# Antibody mutations at a glutathione S-transferase interface

A helical glutamate, offering its carboxylate to hydrogen-bond donors beside an arginine and an isoleucine, marked the site on this Pseudoalteromonas glutathione S-transferase family protein.

Target: MKSNWYYYPRNASWAPHLVLEHLQLEKKLLLVDRKTQQQKPTTYLELNPTGRIPTLVDGDEVIFESAAICLHLCEKHPEDQLIPAPATSQRATFYQWLFYLTTTVQPELMLYFYPEKYQLPPKNNKNMSQVAEQRVGDMFALIDKPHTYLVGEQLTLCDYYLFMLAHWASGFNTAPKDYVNLGRFMRLMARHKVVKRVCEIEQTDLSCYN

Starting antibody Fv: VH: QVQLQESGPGLVKPSETLSLTCTVSGFSVEDNSLHWVRQAPGKGLEWLGVIYGGRTLYYNTPFTSRLTISVDTSKNQFSLKLSSVTAADTAVYYCARMGFFSEDHWGQGTLVTVSS VL: EIVLTQSPDFQSVTPKEKVTITCRASQSVDKNLHWYQQKPDQSPKLLIKHATTLESGIPSRFSGSGSGTDFTLTINSLEAEDAATYYCQQSDILPWTFGQGTKLEIK

Co-folded model of the target and the binder:
Amino acid sequence: MKSNWYYYPRNASWAPHLVLEHLQLEKKLLLVDRKTQQQKPTTYLELNPTGRIPTLVDGDEVIFESAAICLHLCEKHPEDQLIPAPATSQRATFYQWLFYLTTTVQPELMLYFYPEKYQLPPKNNKNMSQVAEQRVGDMFALIDKPHTYLVGEQLTLCDYYLFMLAHWASGFNTAPKDYVNLGRFMRLMARHKVVKRVCEIEQTDLSCYN
Amino acid sequence: QVQLQESGPGLVKPSETLSLTCTVSGFSVEDNSLHWVRQAPGKGLEWLGVIYGGRTLYYNTPFTSRLTISVDTSKNQFSLKLSSVTAADTAVYYCARMGFFSEDHWGQGTLVTVSS
Amino acid sequence: EIVLTQSPDFQSVTPKEKVTITCRASQSVDKNLHWYQQKPDQSPKLLIKHATTLESGIPSRFSGSGSGTDFTLTINSLEAEDAATYYCQQSDILPWTFGQGTKLEIK
């Protein structure tokens, strides 16, 4: 009851925020400012030594990494079925897609948004972002399957995570909404009550999926 | 139709707790984002805090130690408590559903005077 | 916290004239900037949401423009009933904040 949710709107904290809201968990919102380039307070770095967002404080447990937070919450609330039952083929497929999103898609998106972090000459940053955009497009084409949800016909936390990452790419030349199946998925998720509620909290405009 | 109405004492003594209730009809307090805003006489609007979906709270920084926002789902009401009040807390208090992806609705406001 | 600074604080205006009110944010709020009208002894009334979108039931003489840090509310042909105080308000980041207000009076 009183989880402390350290977040910043419309970024990597979005998927765990969707899971928190799906599970109807009470939480206190604690903004971690990213826009002013201020150093993180020592008190925050004691909770999350990476200095990144998000961080969940859940009783005595302090957890960072968006996917780890999502898994932690879903394992604590298995009755909501956001994670397939253990030792099933659905669970194996679920892990396959969750790790594809977190270890393959997300890092390439970070390269698209922040090529300057690789300390290249400024003119190379545009080319690097263009290559990353193309590679993420190939990943979306791989994801573009006729299932209702990523794992199958039942919503899992993977779908919240996919929705977050795909939405980051809404400005791509070929955006997720332009794919046959992924576009249908984006429109479906944009109408979902949990997604609408978190978008109200974080003031995220999803009218592009109308 | 959608209505919000503030109620509570119009006069509160310094150092005591200001307590207001917003009675809501036309939508559920546990399914919506509900805000408190105040306005001192002759002054501008000041946002106090929000409760989202009956569960997620945020209080404006100057009020974090004194403000409590809560929900009573059985009565479809949400409440404001502001402790340790001074004359500076004299204001018209509004409850509102400030939904920029849905319709915006405000109560009529209630004046609370902090005076000995 | 995001500070919103309106200009002017006060303006005495003639009916039928065009009126422009500006709002400057201390950091980008993208399009999460809204305009309210408040008449004496009334609740604030939303006019414009998301910088440019007219709220249902608001006359078309009201319009909004801008994004990022600089925003404008325009009343193209002022009517006597438009005498009120106008506030900008941002919803980009909690805590939400209002501008200090712009009072319009009729000459």

Numbering is sequential along each chain. HC and LC identify the antibody's heavy and light chains, and residues without a prefix belong to the target. All structures were modelled, and effects on binding were predicted from them rather than measured.

Initially, HC Asp31, HC Ser33 and HC Tyr52 met the helix at Arg197, Glu200 and Ile201, respectively. CDR-H2 followed the strand containing Lys27 and Leu29, while CDR-L3 reached Arg10 and Gln203.

## Candidate 1

HC S33N, HC F101L and LC S28N replaced, respectively, a hydrogen-bond partner of Glu200, a ring against Gln203, Thr204 and Asp205, and a serine grazing Lys35. The candidate ranked far worse than the start. It could not be placed reliably, leaving the cause unresolved.

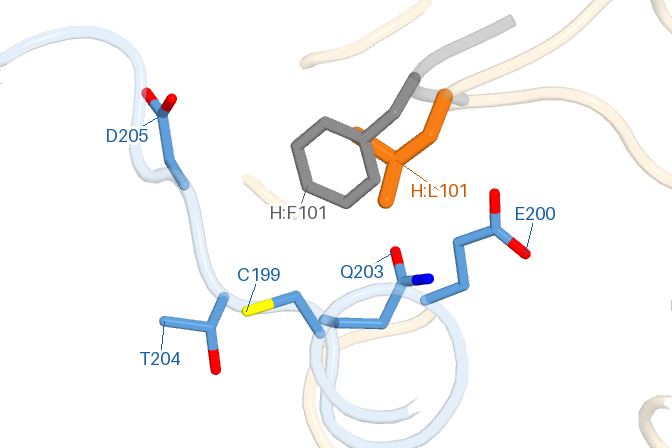
HC F101L is shown with the old side chain gray, the new one orange, and target residues including Gln203 and Thr204 blue. Only one of the repeated predictions is pictured each time, with dashes for its possible hydrogen bonds; the discussion ignores those that don't recur across predictions.

## Candidate 2

HC L34F altered a residue without stable target contact, while HC F100I and HC F101E replaced rings lying lightly and firmly against Gln203, respectively. The calculation strongly disfavored the combination. No dependable pose emerged to implicate any one mutation.

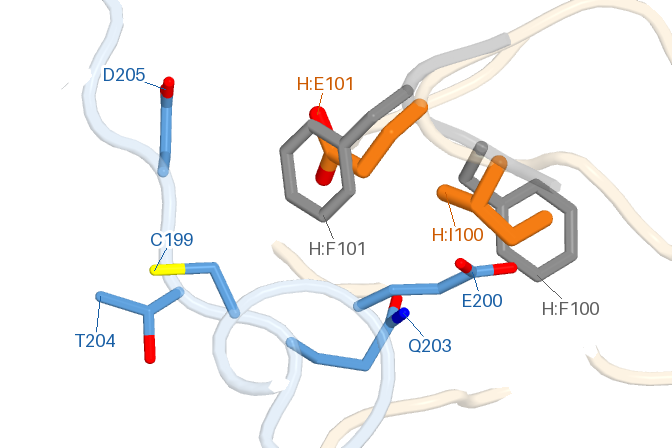
HC F101E and HC F100I are overlaid on the lead's pose near Glu200 and Gln203.

## Candidate 3

HC S33E changed the partner of Glu200, HC R55P an arginine backbone-bonded to Lys27, and LC I93M a contact with Tyr8 and Leu31. Predicted binding was much worse. The pose was uncertain, although charge repulsion from Glu200 or proline's constrained backbone could have contributed.

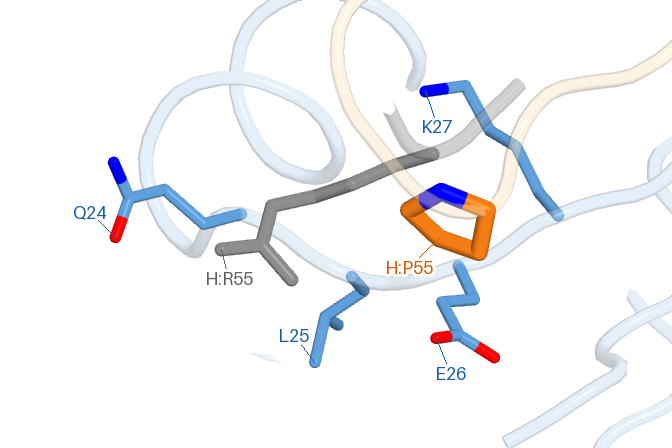
HC R55P is overlaid on the lead's pose beside Glu26 and Lys27.

## Candidate 4

HC F101N and LC S91H changed two partners of Gln203, and LC H50Q a residue lacking persistent contact. This set ranked worse. LC His91 kept a hydrogen bond to Gln203, HC Asn101 and HC Phe100 made backbone hydrogen bonds with Glu200, and HC Phe100 took over some packing. The rearrangement apparently did not repay the packing lost.

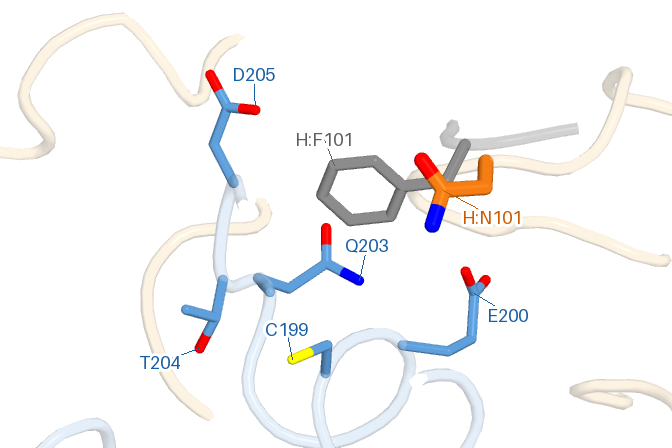
HC F101N appears with Glu200, Gln203 and Thr204.

## Candidate 5

HC Y52N, HC R55Q and HC F100P replaced a ring against Ile201, an arginine along Gln24 and Glu26, and a ring skimming Gln203. They were computed to be highly unfavorable. Without a credible pose, lost cover over Ile201 was only a possible explanation.

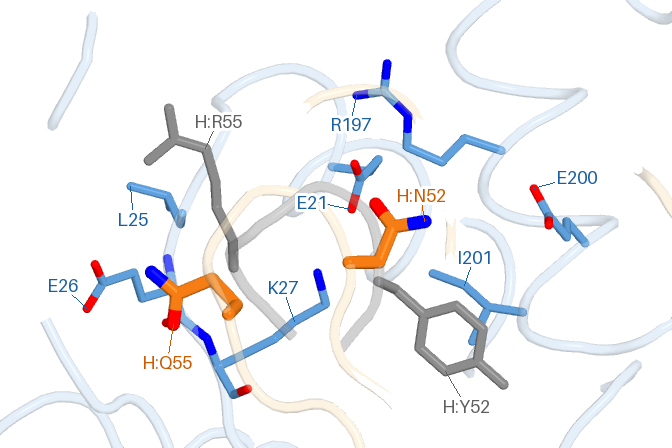
HC R55Q and HC Y52N are overlaid on the lead's pose near Lys27 and Ile201.

## Candidate 6

HC R55H and HC T56I altered two hydrogen-bond partners of Lys27, while HC G99H enlarged a residue just reaching Glu200. The candidate ranked far below the current lead. Its placement was unresolved, but losing the threonine hydroxyl may have mattered.

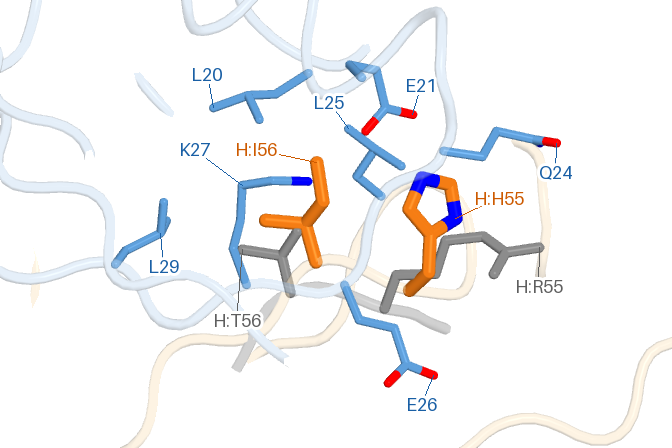
HC R55H and HC T56I appear beside Gln24, Lys27 and Leu29.

## Candidate 7

HC T56Y replaced the threonine against Lys27 and Leu29, HC F101S the ring against Gln203, and LC Q27E a glutamine brushing Lys35 and Thr36. Binding was predicted to be much worse. No reliable complex emerged, possibly because tyrosine crowded the strand.

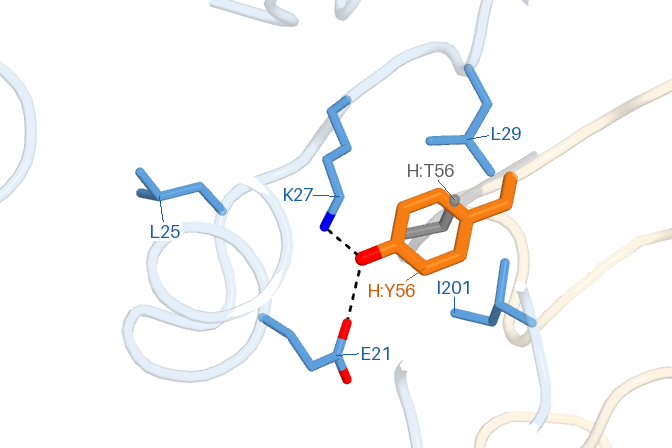
HC T56Y is shown with Lys27, Leu29 and Ile201.

## Candidate 8

HC D31Q neutralized the salt-bridge partner of Arg197, HC Y58W enlarged the ring on Leu29, and LC N32Y replaced a marginal contact with Arg10 and Gln203. The set was strongly disfavored by the calculation. Lost charge pairing or excess bulk could have been responsible, but the geometry remained uncertain.

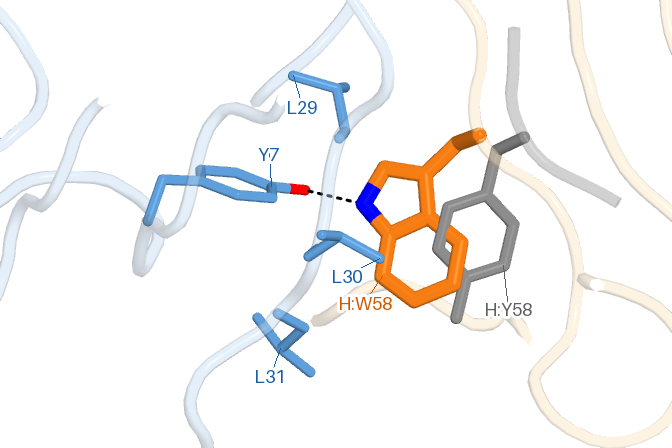
HC Y58W appears near Leu29 and Leu31.

## Candidate 9

HC R55Y, HC Y58M and LC W96T changed side chains resting against Gln24 and Glu26, Leu29, and Gln203, respectively. This candidate ranked far worse, so the start remained the current lead. There was no trustworthy pose to explain the loss.

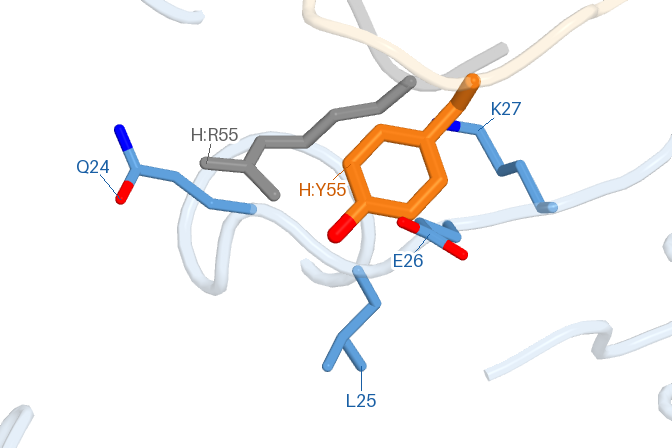
HC R55Y is overlaid on the lead's pose beside Gln24 and Glu26.

## Candidate 10

HC L57W alone replaced a leucine whose backbone hydrogen-bonded to that of Lys27. The candidate was predicted to bind better and became the current lead. Tryptophan lay against Lys2, Glu26, Lys27 and Lys28 and added a backbone bond with Leu29, while HC Tyr52 gained contact with Arg197. The broad indole probably used the aliphatic stems of these charged residues to steady the strand pairing.

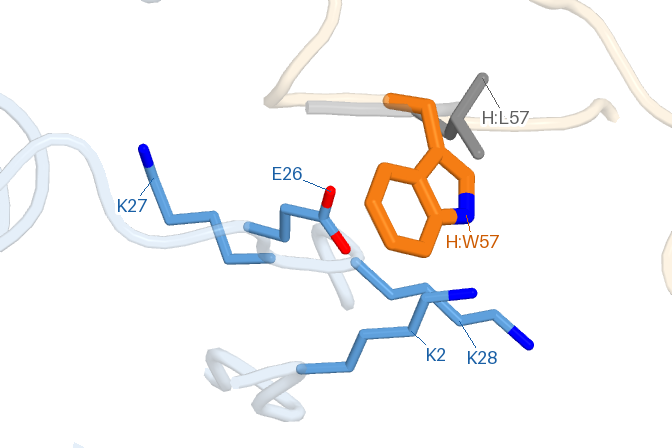
HC L57W is shown among Lys2, Glu26, Lys27 and Lys28.

## Candidate 11

HC R55Y replaced an arginine now paired with Glu21 but close to Arg197, HC W57E the new indole, and HC Y58V the ring on Leu29. The ranking was essentially unchanged, and the current lead stayed. HC Glu57 formed a salt bridge with Lys2, HC Tyr55 and HC Val58 retained Gln24 and Leu29 contacts, and HC Tyr52 hydrogen-bonded to His17. The gains may have offset lost backbone bonds to the strand.

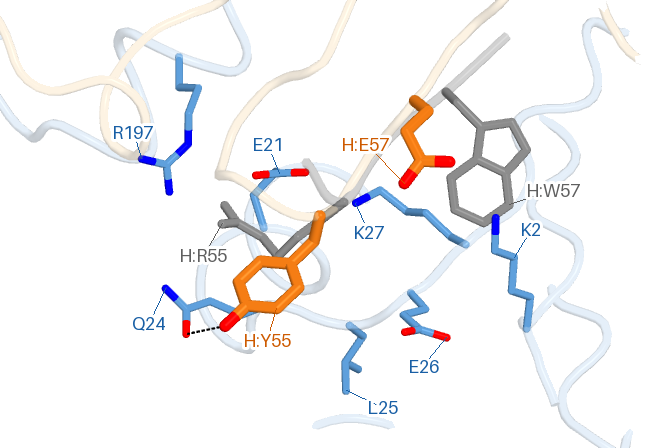
HC R55Y and HC W57E appear with Lys2, Glu21 and Gln24.

## Candidate 12

HC G53Y and LC T52S changed residues without stable contacts, while HC W57L removed the indole along the strand. The calculation favored this candidate, making it the current lead. HC Tyr53 covered Arg197 and Ile201 and hydrogen-bonded to Glu200, and HC Asp31 regained its salt bridge to Arg197. HC Leu57 kept both backbone bonds, so the added grip on the helix plausibly outweighed reduced strand packing.

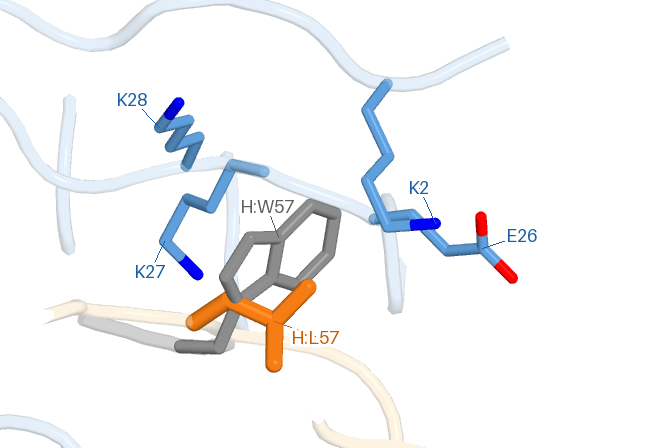
HC W57L is shown beside Lys2 and Lys27.

## Candidate 13

HC Y53L replaced the tyrosine on the helix, HC T56S the threonine against Lys27 and Leu29, and HC Y58F another Leu29 partner. Predicted binding worsened. HC Ser56 added a hydrogen bond to Glu21 and HC Phe58 stayed on Leu29, but HC Leu53 retained only Arg197. Its lost contacts with Glu200 and Ile201 were the likeliest cost.

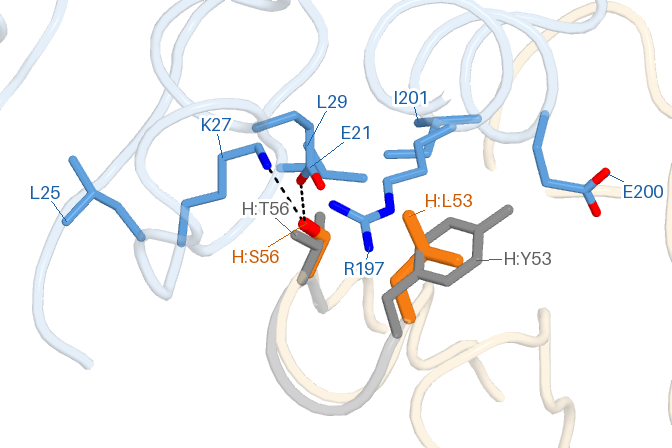
HC T56S and HC Y53L appear near Glu21, Lys27 and Arg197.

## Candidate 14

HC Y52F and HC Y58F removed hydroxyls from two rings on Leu29, the former also touching Ile201, while HC F101E replaced a ring against Glu200, Gln203 and Thr204. The candidate ranked better and became the current lead. HC Phe52 kept Ile201, HC Phe58 extended to Leu31, and HC Leu57 and HC Tyr59 gained Lys28. HC Glu101 and LC Trp96 disengaged, suggesting that closer strand packing more than covered losses around Gln203.

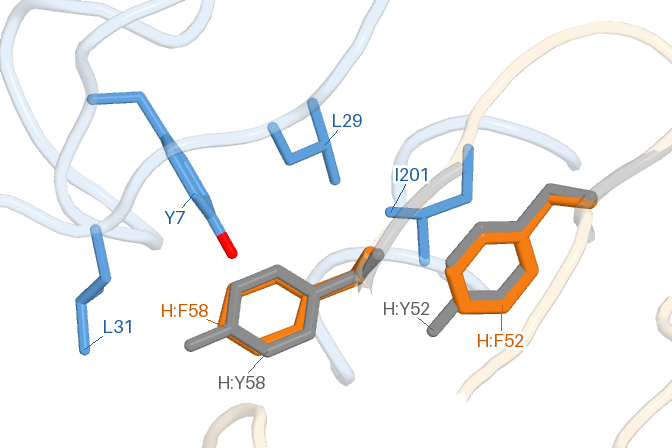
HC Y58F and HC Y52F are shown with Leu29, Leu31 and Ile201.

## Candidate 15

HC Y53G removed the side chain spanning Arg197, Glu200 and Ile201, HC F58Y restored a hydroxyl near Leu29 and Leu31, and LC W96F changed a disengaged ring. The result was computed to be unfavorable. HC Tyr58 kept both leucine contacts, whereas HC Gly53 scarcely reached Arg197 and the HC Asp31 salt bridge disappeared. This again pointed to the value of HC Tyr53.

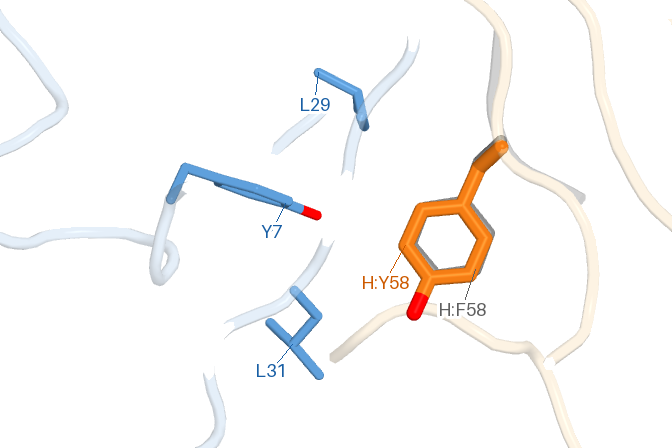
HC F58Y appears beside Tyr7, Leu29 and Leu31.

## Candidate 16

HC S33H changed a hydrogen-bond partner of Glu200, HC F52Y the ring on Ile201, and HC G99K a glycine grazing Glu200. Predicted binding was about the same, and the current lead was retained. HC His33 and HC Tyr52 preserved their predecessors' contacts, and HC Lys99 formed a salt bridge with Glu200. Desolvation of the charges and reduced Lys28 packing may have cancelled that gain.

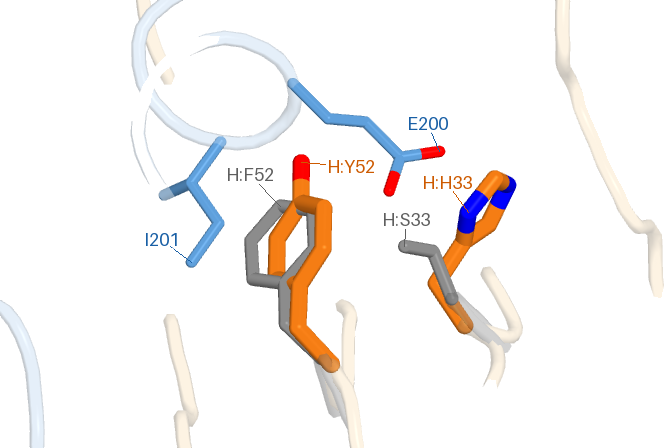
HC F52Y and HC S33H are shown with Glu200 and Ile201.

## Final design and target preferences

Candidate 14 was the overall best and ranked far better than the start. It carried HC Y52F, HC G53Y, HC Y58F, HC F101E and LC T52S.

Final sequence: VH: QVQLQESGPGLVKPSETLSLTCTVSGFSVEDNSLHWVRQAPGKGLEWLGVIFYGRTLFYNTPFTSRLTISVDTSKNQFSLKLSSVTAADTAVYYCARMGFESEDHWGQGTLVTVSS VL: EIVLTQSPDFQSVTPKEKVTITCRASQSVDKNLHWYQQKPDQSPKLLIKHASTLESGIPSRFSGSGSGTDFTLTINSLEAEDAATYYCQQSDILPWTFGQGTKLEIK

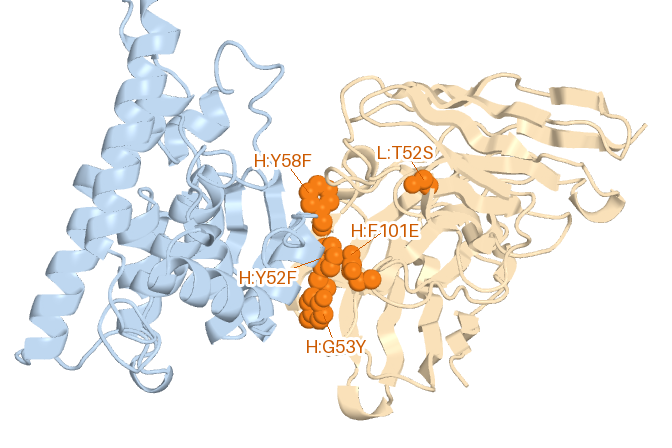
The final complex shows the target pale blue and the antibody pale orange, with mutated side chains as orange spheres.

The predictions favored a CDR-H2 that bridged helix and strand. On the helix, this meant an aromatic ring at HC 52 over Ile201 and a tyrosine at HC 53 to both pack and hydrogen-bond, supported by an acid at HC 31 for Arg197 and a donor at HC 33 for Glu200. On the strand, it meant backbone pairing with Lys27 and Leu29, a small hydroxyl-bearing residue at HC 56, and hydrophobic side chains at HC 57 and HC 58. LC Ser91, LC Asp92 and LC Ile93 supplied a hydrogen bond to Gln203, a salt bridge to Arg10 and nonpolar cover for Tyr8 and Leu31.

The calculation disfavored candidates that shrank HC Tyr53, removed the ring at HC 52 or enlarged HC Thr56, and those adding salt bridges at HC 57 or HC 99 brought no net gain. The ring at HC 101 was dispensable in the final setting. Only HC L57W was tested alone, so the other preferences remained inferences from combined mutations.